Researcher: The target is the bacterial ribonuclease VapC: MTLFVDTTVWYAAADSADRSNARAREILSAGDRLVTTDHVLVECWTLLRARIHRAAAETFWDGLRGGIARIESVGVADLHAAWAIGRAFQHQDFPIVNRTSFAVMERLGVERVASFDNGFAIYRYGPRRARAFRVVR

The starting nanobody, numbered sequentially along its chain, is: QVQLVESGGGLVQAGGSLRLSCGASGTFVEFYSMGWYRQASGKQRELVASILGGLGTNYADSVKGRFTISRDNAKNTVYLQMNSLKPEDTAVYYCKALNQQYEPPLEYWGQGTQVTVSS

Co-folded model of the target and the binder:
């Protein structure tokens, strides 16, 4: 089954001191077909460098270069959709990477997401915004 | 293209140890995640252990605590240290390289190495 992986799970798996490290690694190793975005890659790399050090960020990137997930590019249509999501949810504080992740997941038809970020549980899409992602945490 | 060559199999008594090696060669071998599978006679091939890059390792329940997978990137070699071996571990052990960036994923297998554990 396909599983979109957001920054919070990648970060927790890459940071051995993270309280969710073991759970994140369990999620990533469950045998799912893993998908993420280049936006998530950049965000996670940036956070690891800032909170730990450059070597941790580089190790994370090397892991993704090792073919463990499909890295989907965020395109102009995804950016338009992400902008529209922000207007539709004006009272939610969805960061741009969350919104581009939502847009990419909708475009790919991926309904399962590994995330510790509550935004993925809040977001609604589809006709009359009746659909929710299935969050793995 | 990736080629995988397993070595280190053989006959060992129960309780013994073996270390399997899988040498990977070819273009861009560092872009492949690596794992060990095994197939006992008359059984389906099953995952034994895999490496998720720097993000962790995965083990079948039947081998946890006894087997350890590791990778030497400088040598493009993946190892399986097998301790406290049991007759149930008797199988052909295969190395697998996987790159999920592609659709369908790129997948390569070694020829296998026999491990036989006598009681």
């Amino acid at each position: 089954m396909t599983l979109f992986v957001d920054t919070t799970v990648w970060y927790a798996a890459a940071d051995s001191a993270d309280r969710s490290n073991a759970r994140a690694r369990e999620i990533l190793s469950a045998g799912d077909r893993l998908v993420t975005t280049d936006h998530v890659l950049v965000e996670c790399w940036t956070l690891l460098r800032a909170r730990i050090h450059r070597a941790a960020a580089e190790t994370f990137w090397d892991g993704l270069r090792g073919g463990i997930a499909r890295i989907e590019s965020v395109g102009v249509a995804d950016l338009h959709a992400a902008w529209a999501i922000g207007r539709a949810f004006q009272h939610q504080d969805f960061p741009i990477v969350n919104r581009t992740s939502f847009a990419v997941m909708e475009r790919l038809g991926v309904e399962r997401v590994a995330s510790f970020d509550n935004g993925f549980a809040i977001y609604r899409y589809g006709p009359r915004r009746a659909r929710a992602f299935r969050v793995v945490r | 293209q990736v080629q995988l060559v397993e070595s280190g199999g053989g006959l060992v008594q129960a309780g013994g140890s073996l270390r399997l090696s899988c040498g990977a060669s070819g273009t861009f071998v560092e872009f492949y995640s690596m794992g060990w599978y095994r197939q006992a006679s008359g059984k389906q091939r099953e995952l034994v252990a895999s490496i998720l890059g720097g993000l962790g390792t995965n083990y079948a329940d039947s081998v946890k605590g006894r087997f350890t997978i590791s990778r030497d990137n400088a040598k493009n070699t993946v190892y399986l240290q097998m301790n406290s071996l049991k007759p149930e571990d008797t199988a052909v052990y295969y190395c697998k390289a996987l790159n999920q960036q592609y659709e369908p994923p790129l997948e390569y297998w070694g020829q296998g190495t026999q491990v036989t554990v006598s009681s």

Modeller: Every structure and outcome here is predicted, and none rests on measured binding.

Researcher: The first round makes L52W in CDR2 and L98G, Q101T and Y102N in CDR3. On the target, L52 rests against L28, L98 grazes G66 and G67, Q101 hydrogen-bonds to I71's backbone, and Y102's backbone bonds to R33. Is it true that these edits would leave binding unaffected?

Modeller: No, predicted binding drops sharply, and no reliable pose emerges. Tryptophan may crowd the interface and glycine loosen CDR3, but the four effects cannot be separated.

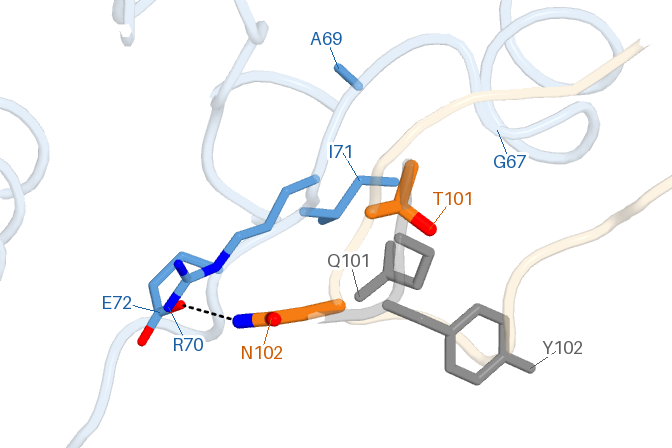
Q101T and Y102N near target G67, R70 and I71, with old side chains gray, new ones orange and target residues blue. These views use one predicted model apiece and draw its polar contacts as dashes; the description keeps to bonds found in a majority of the models.

Researcher: Next come G54P, L55R, N99K and Y102Q. The backbones of G54 and L55 bond to target R25, and L55 nestles among target W10, A13, A14 and I68. N99 brushes target G67, and Y102 bonds as before. Which way does affinity shift?

Modeller: Steeply downward, by prediction, with no dependable pose. Arginine's charge probably suits that hydrophobic patch poorly, and proline may distort CDR2.

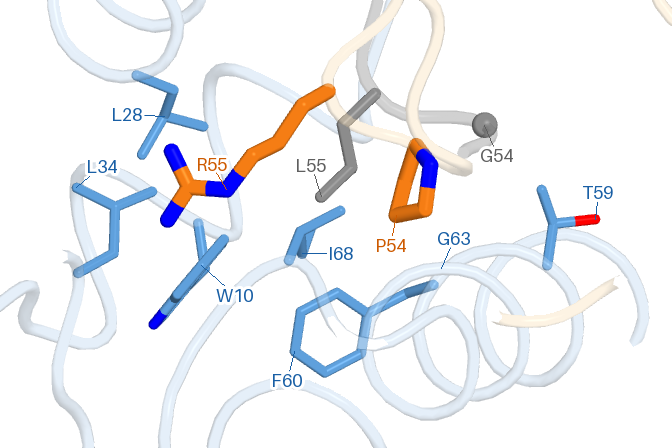
L55R and G54P, laid onto the parent's pose, near target W10, L28 and I68.

Researcher: S33 in CDR1 shares a backbone hydrogen bond with target G66, while G53, G56 and N99 skim target G63, R25 and G67, respectively. Explain how S33R, G53R, G56N and N99D change binding.

Modeller: They severely erode predicted binding and leave the pose uncertain. Two long arginines may not fit where serine and glycine sat. The starting sequence remains the parent.

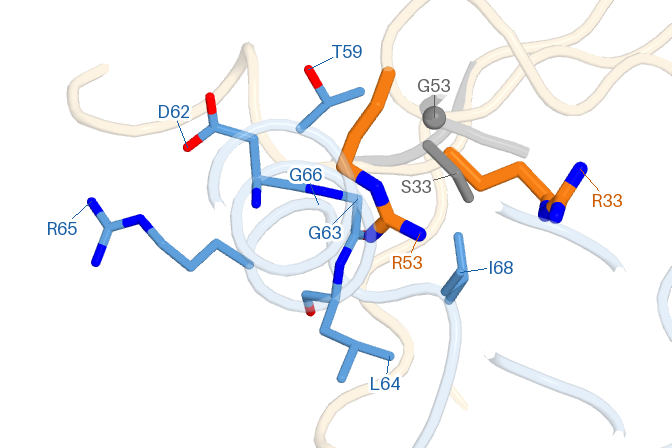
G53R and S33R, laid onto the parent's pose, near target D62, G63 and G66.

Researcher: Would L55Y alone, replacing the leucine against target W10, A13, A14 and I68, leave binding unaffected?

Modeller: No, predicted binding rises, and this becomes the parent sequence. Tyrosine keeps the backbone bond to target R25 and trades A14 for packing on R25 and L28. Its broad ring probably covers this largely helical, hydrophobic patch better. Elsewhere, binder S33 loses its bond to target G66, and F31 moves from target R65 to D62 and G63.

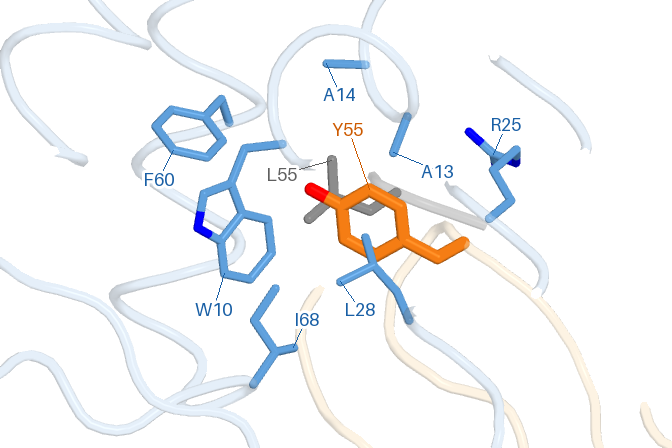
L55Y among target W10, A13, R25, L28 and I68.

Researcher: Binder Q101 now leans on target G67. Predict the direction in which Q101K shifts affinity.

Modeller: Neither direction; affinity is likely unchanged, so the edit is not kept. Lysine retains that contact and adds a hydrogen bond to target R65's backbone, perhaps too exposed to water to gain much.

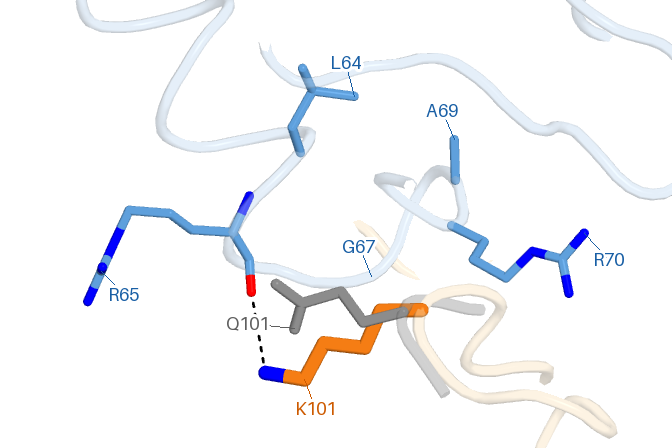
Q101K beside target R65 and G67.

Researcher: F28 in CDR1 has no steady target contact, and G54 offers its backbone bond to target R25. How do F28Y and G54Y change binding?

Modeller: They boost predicted binding, and both enter the parent sequence. Y54 keeps the bond and packs against target T59, adding surface that glycine cannot supply. Y28 still makes no steady contact, so G54Y is the likelier contributor, though neither edit is isolated.

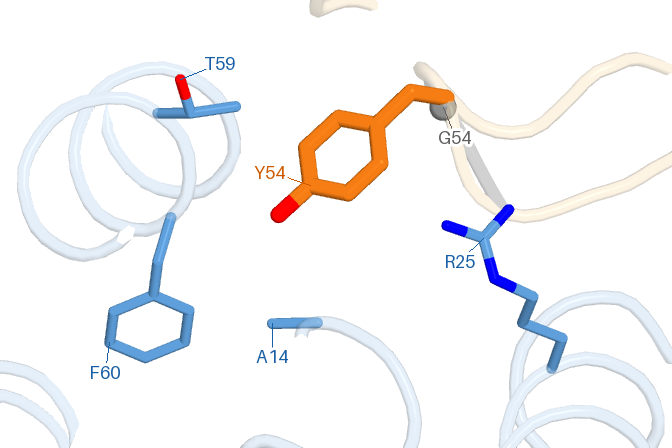
G54Y near target R25, T59 and F60.

Researcher: Binder Q100 lies against target R33, I68 and A69 and hydrogen-bonds with R33, G67, I68 and R70. Is it true that Q100N would leave binding unaffected?

Modeller: No, predicted binding drops. Asparagine keeps the bonds made through its backbone but loses the side-chain bonds and the packing on target R33 and I68. One carbon shorter, it seems to lack the reach in this pose.

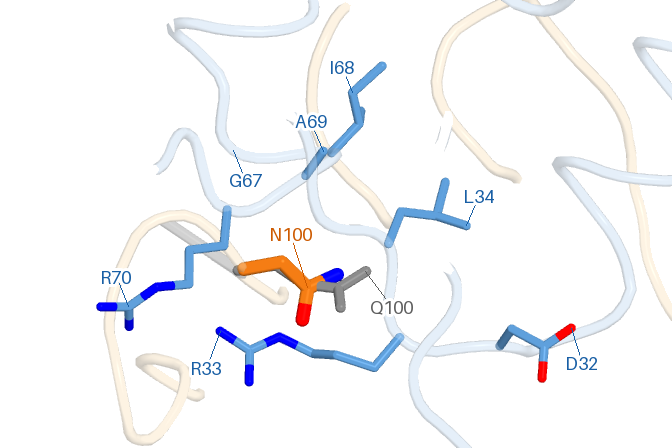
Q100N among target R33, I68, A69 and R70.

Researcher: Binder S33 only grazes target I68 now. In which direction does S33F move affinity?

Modeller: Downward; affinity likely drops a long way. Phenylalanine finds no steady partner, and binder L52 loses its contact with target S29. The ring may disturb neighbouring CDR2 in this arrangement, but the contacts hardly explain so large a fall.

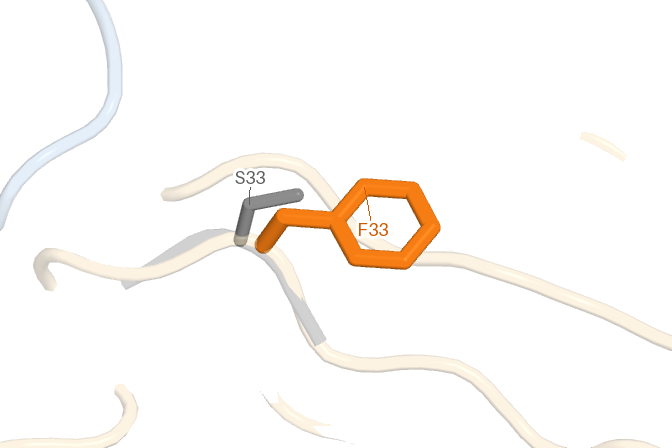
S33F, with no target residue close enough to be drawn.

Researcher: On the target, F31 packs against D62 and G63, Y32 against G66, S33 brushes I68, and N58 skims S29, A30 and G31. Explain what F31L, Y32V, S33T and N58Y do to binding.

Modeller: They greatly erode predicted binding. L31 keeps only target D62, V32 still meets G66, T33 has no steady contact, and Y58 just brushes S29. Binder Y55 also slips from target W10 toward A14, so reshaping CDR1 may unsettle CDR2.

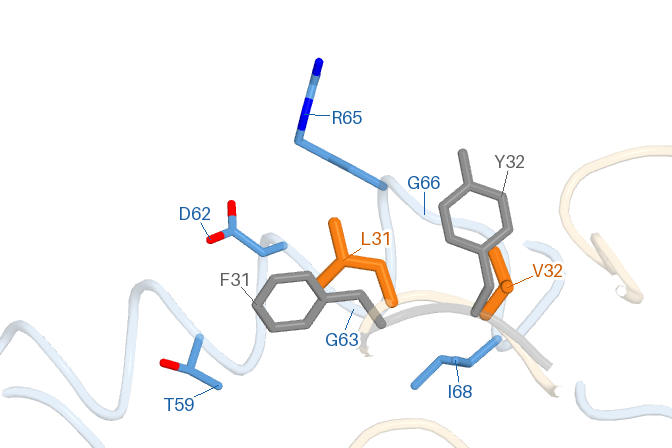
F31L and Y32V near target D62, G63 and G66.

Researcher: Take F31N, Y54G, Y55L and Q101G. F31 rests on target D62 and G63, Y54 on T59, and Y55 on the W10 patch, while Q101 now bonds to the backbones of target L64 and R65. Would binding be unaffected?

Modeller: No, it is expected to drop heavily. N31, G54 and G101 make only glancing contacts. L55 still occupies the patch, but both backbone bonds to target R25 disappear. Removing three aromatic rings probably costs too much packing.

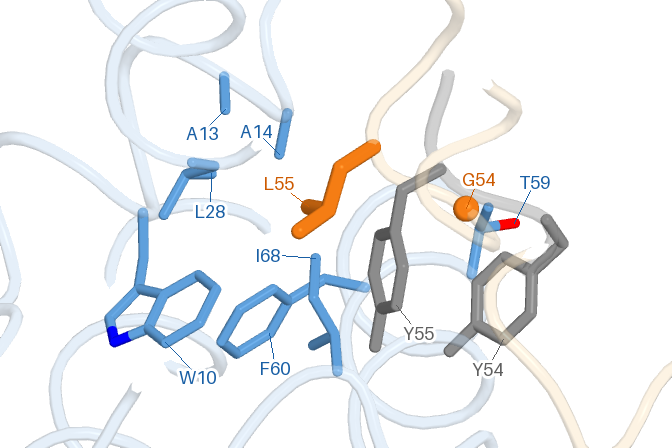
Y55L and Y54G, with the old binder laid onto the new pose, near target W10, L28 and T59.

Researcher: S33, N58 and L98 lightly touch the target near I68, S29 and G67, respectively, and P105 packs on target R33. Predict how S33A, N58H, L98V and P105G shift affinity.

Modeller: Far downward, by prediction, with no trustworthy pose. Swapping rigid proline for glycine may loosen CDR3, though any of the four could contribute.

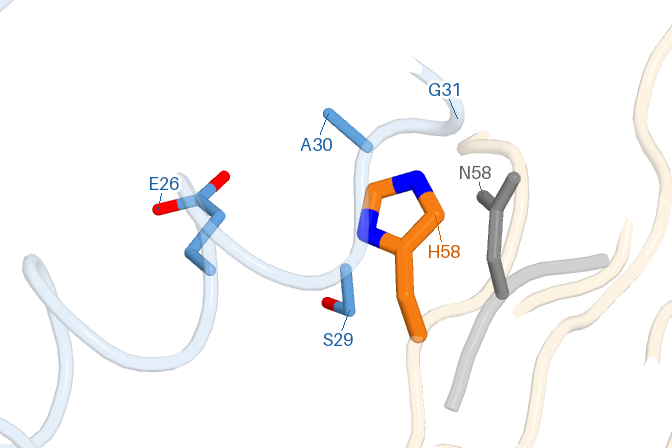
N58H near target E26, S29 and A30.

Researcher: Y32 rests on target G66, S33 grazes I68, Q100 bonds along the target from G67 to R70 and at R33, and Q101 bonds to L64 and R65. How do Y32N, S33F, Q100N and Q101K change binding?

Modeller: They boost predicted binding, and all four join the parent sequence. The pose shifts. N32 bonds to target G66's backbone and packs on G67 and I68, while F33 finds target S29 and G31. N100 bonds to the backbones of target L34, G67 and I68, and K101 makes little contact. Binder L47 and S50 gain target A30 and S29, as F31 leaves D62 and G63.

Separately, S33F and Q100N lowered predicted binding and Q101K was neutral, so the new seating probably lets these side chains fit. Y32N may enable it, but is never tried alone.

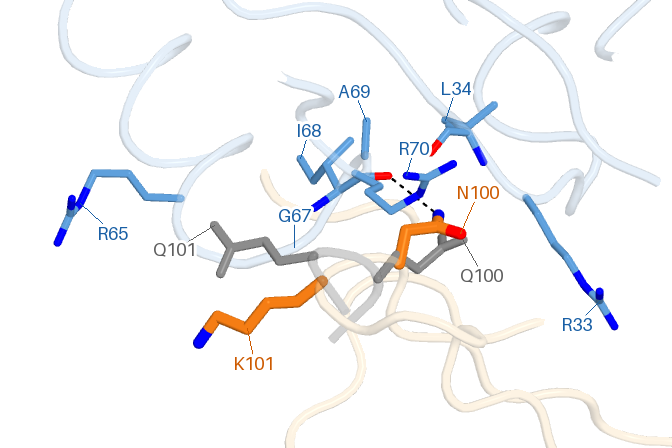
Q100N and Q101K near target R33, L34, G67 and I68.

Researcher: N32 and N100 bond to the target backbone as just described, Y54 now covers target T59, F60 and I68, and Y55 fills the W10 patch. Is it true that N32Y, Y54G, Y55L and N100Q would leave binding unaffected?

Modeller: No, predicted binding falls a long way. Y32 only brushes target G66, G54 offers just a backbone bond to R25, and L55 packs on I68 alone, though Q100 still bonds well. Binder E107 loses its salt bridge with target R33. Thinner CDR2 packing is a plausible cause.

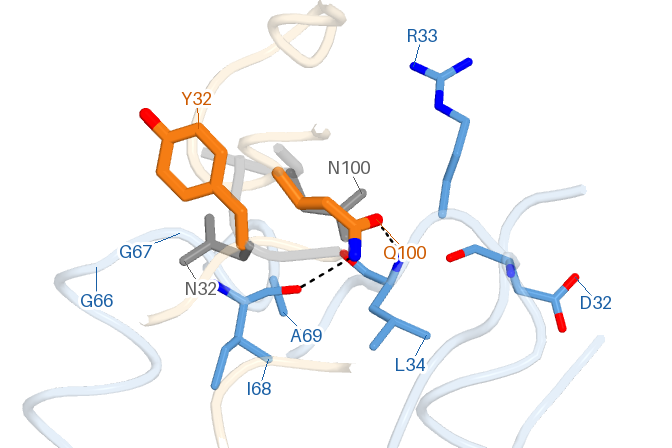
N100Q and N32Y near target R33, L34, G66 and I68.

Researcher: Now Y54G, Y55L and N100Q replace those same parent residues, along with K101Q, where lysine skims target R65 and G67. Which way does affinity go?

Modeller: Strongly downward, by prediction, and no reliable pose remains. Keeping N32 is evidently not enough, which again suggests that the two tyrosines matter, though other edits accompany their loss.

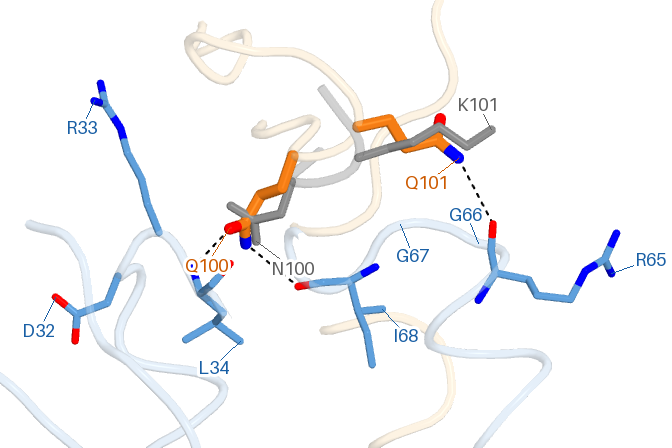
N100Q and K101Q near target R33, R65 and G67.

Researcher: Y54 and Y55 cover the target's T59 and W10 patches, N58 brushes target E26 and S29, and L98 now packs on target R33. Explain how Y54I, Y55E, N58R and L98V change binding.

Modeller: They sharply erode predicted binding, with no convincing pose. Burying glutamate's charge in a hydrophobic patch is probably costly, and isoleucine may cover less than tyrosine.

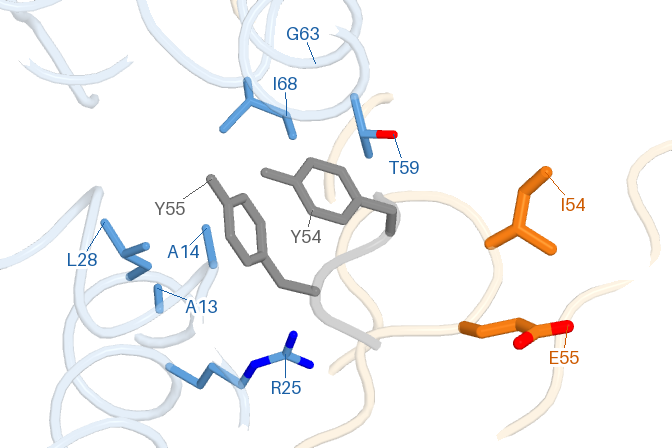
Y55E and Y54I, laid onto the parent's pose, near target R25, L28, T59 and I68.

Researcher: Which design comes out best, and what does this target want?

Modeller: The best carries F28Y, Y32N, S33F, G54Y, L55Y, Q100N and Q101K, with a confident interface and far stronger predicted binding than the start: QVQLVESGGGLVQAGGSLRLSCGASGTYVEFNFMGWYRQASGKQRELVASILGYYGTNYADSVKGRFTISRDNAKNTVYLQMNSLKPEDTAVYYCKALNNKYEPPLEYWGQGTQVTVSS

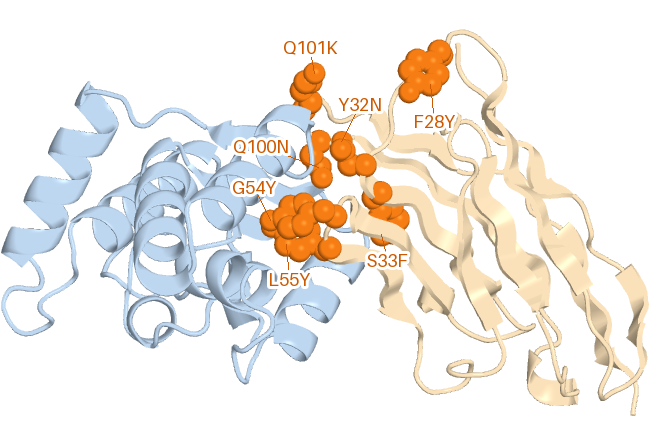
The final complex, target pale blue and binder pale orange, with side chains that differ from the start as orange spheres.

The predictions favor aromatic cover from CDR2: Y55 against target W10, A13, R25, L28 and I68, and probably Y54 against T59, F60 and I68, with L52 alongside. They favor short amides at binder 32 and 100, bonding to the target's backbone at G66 to I68 and L34, together with F33 against target S29 and G31. In CDR3, L98 and P105 pack on target R33, while acidic E103 and E107 pair with target R70 and R33.

Avoid charge at binder 55 and losing the CDR2 tyrosines, though that evidence comes from combined edits. Also avoid introducing F33 or N100 alone, since the predictions favor them only as part of the combination that reseats the nanobody.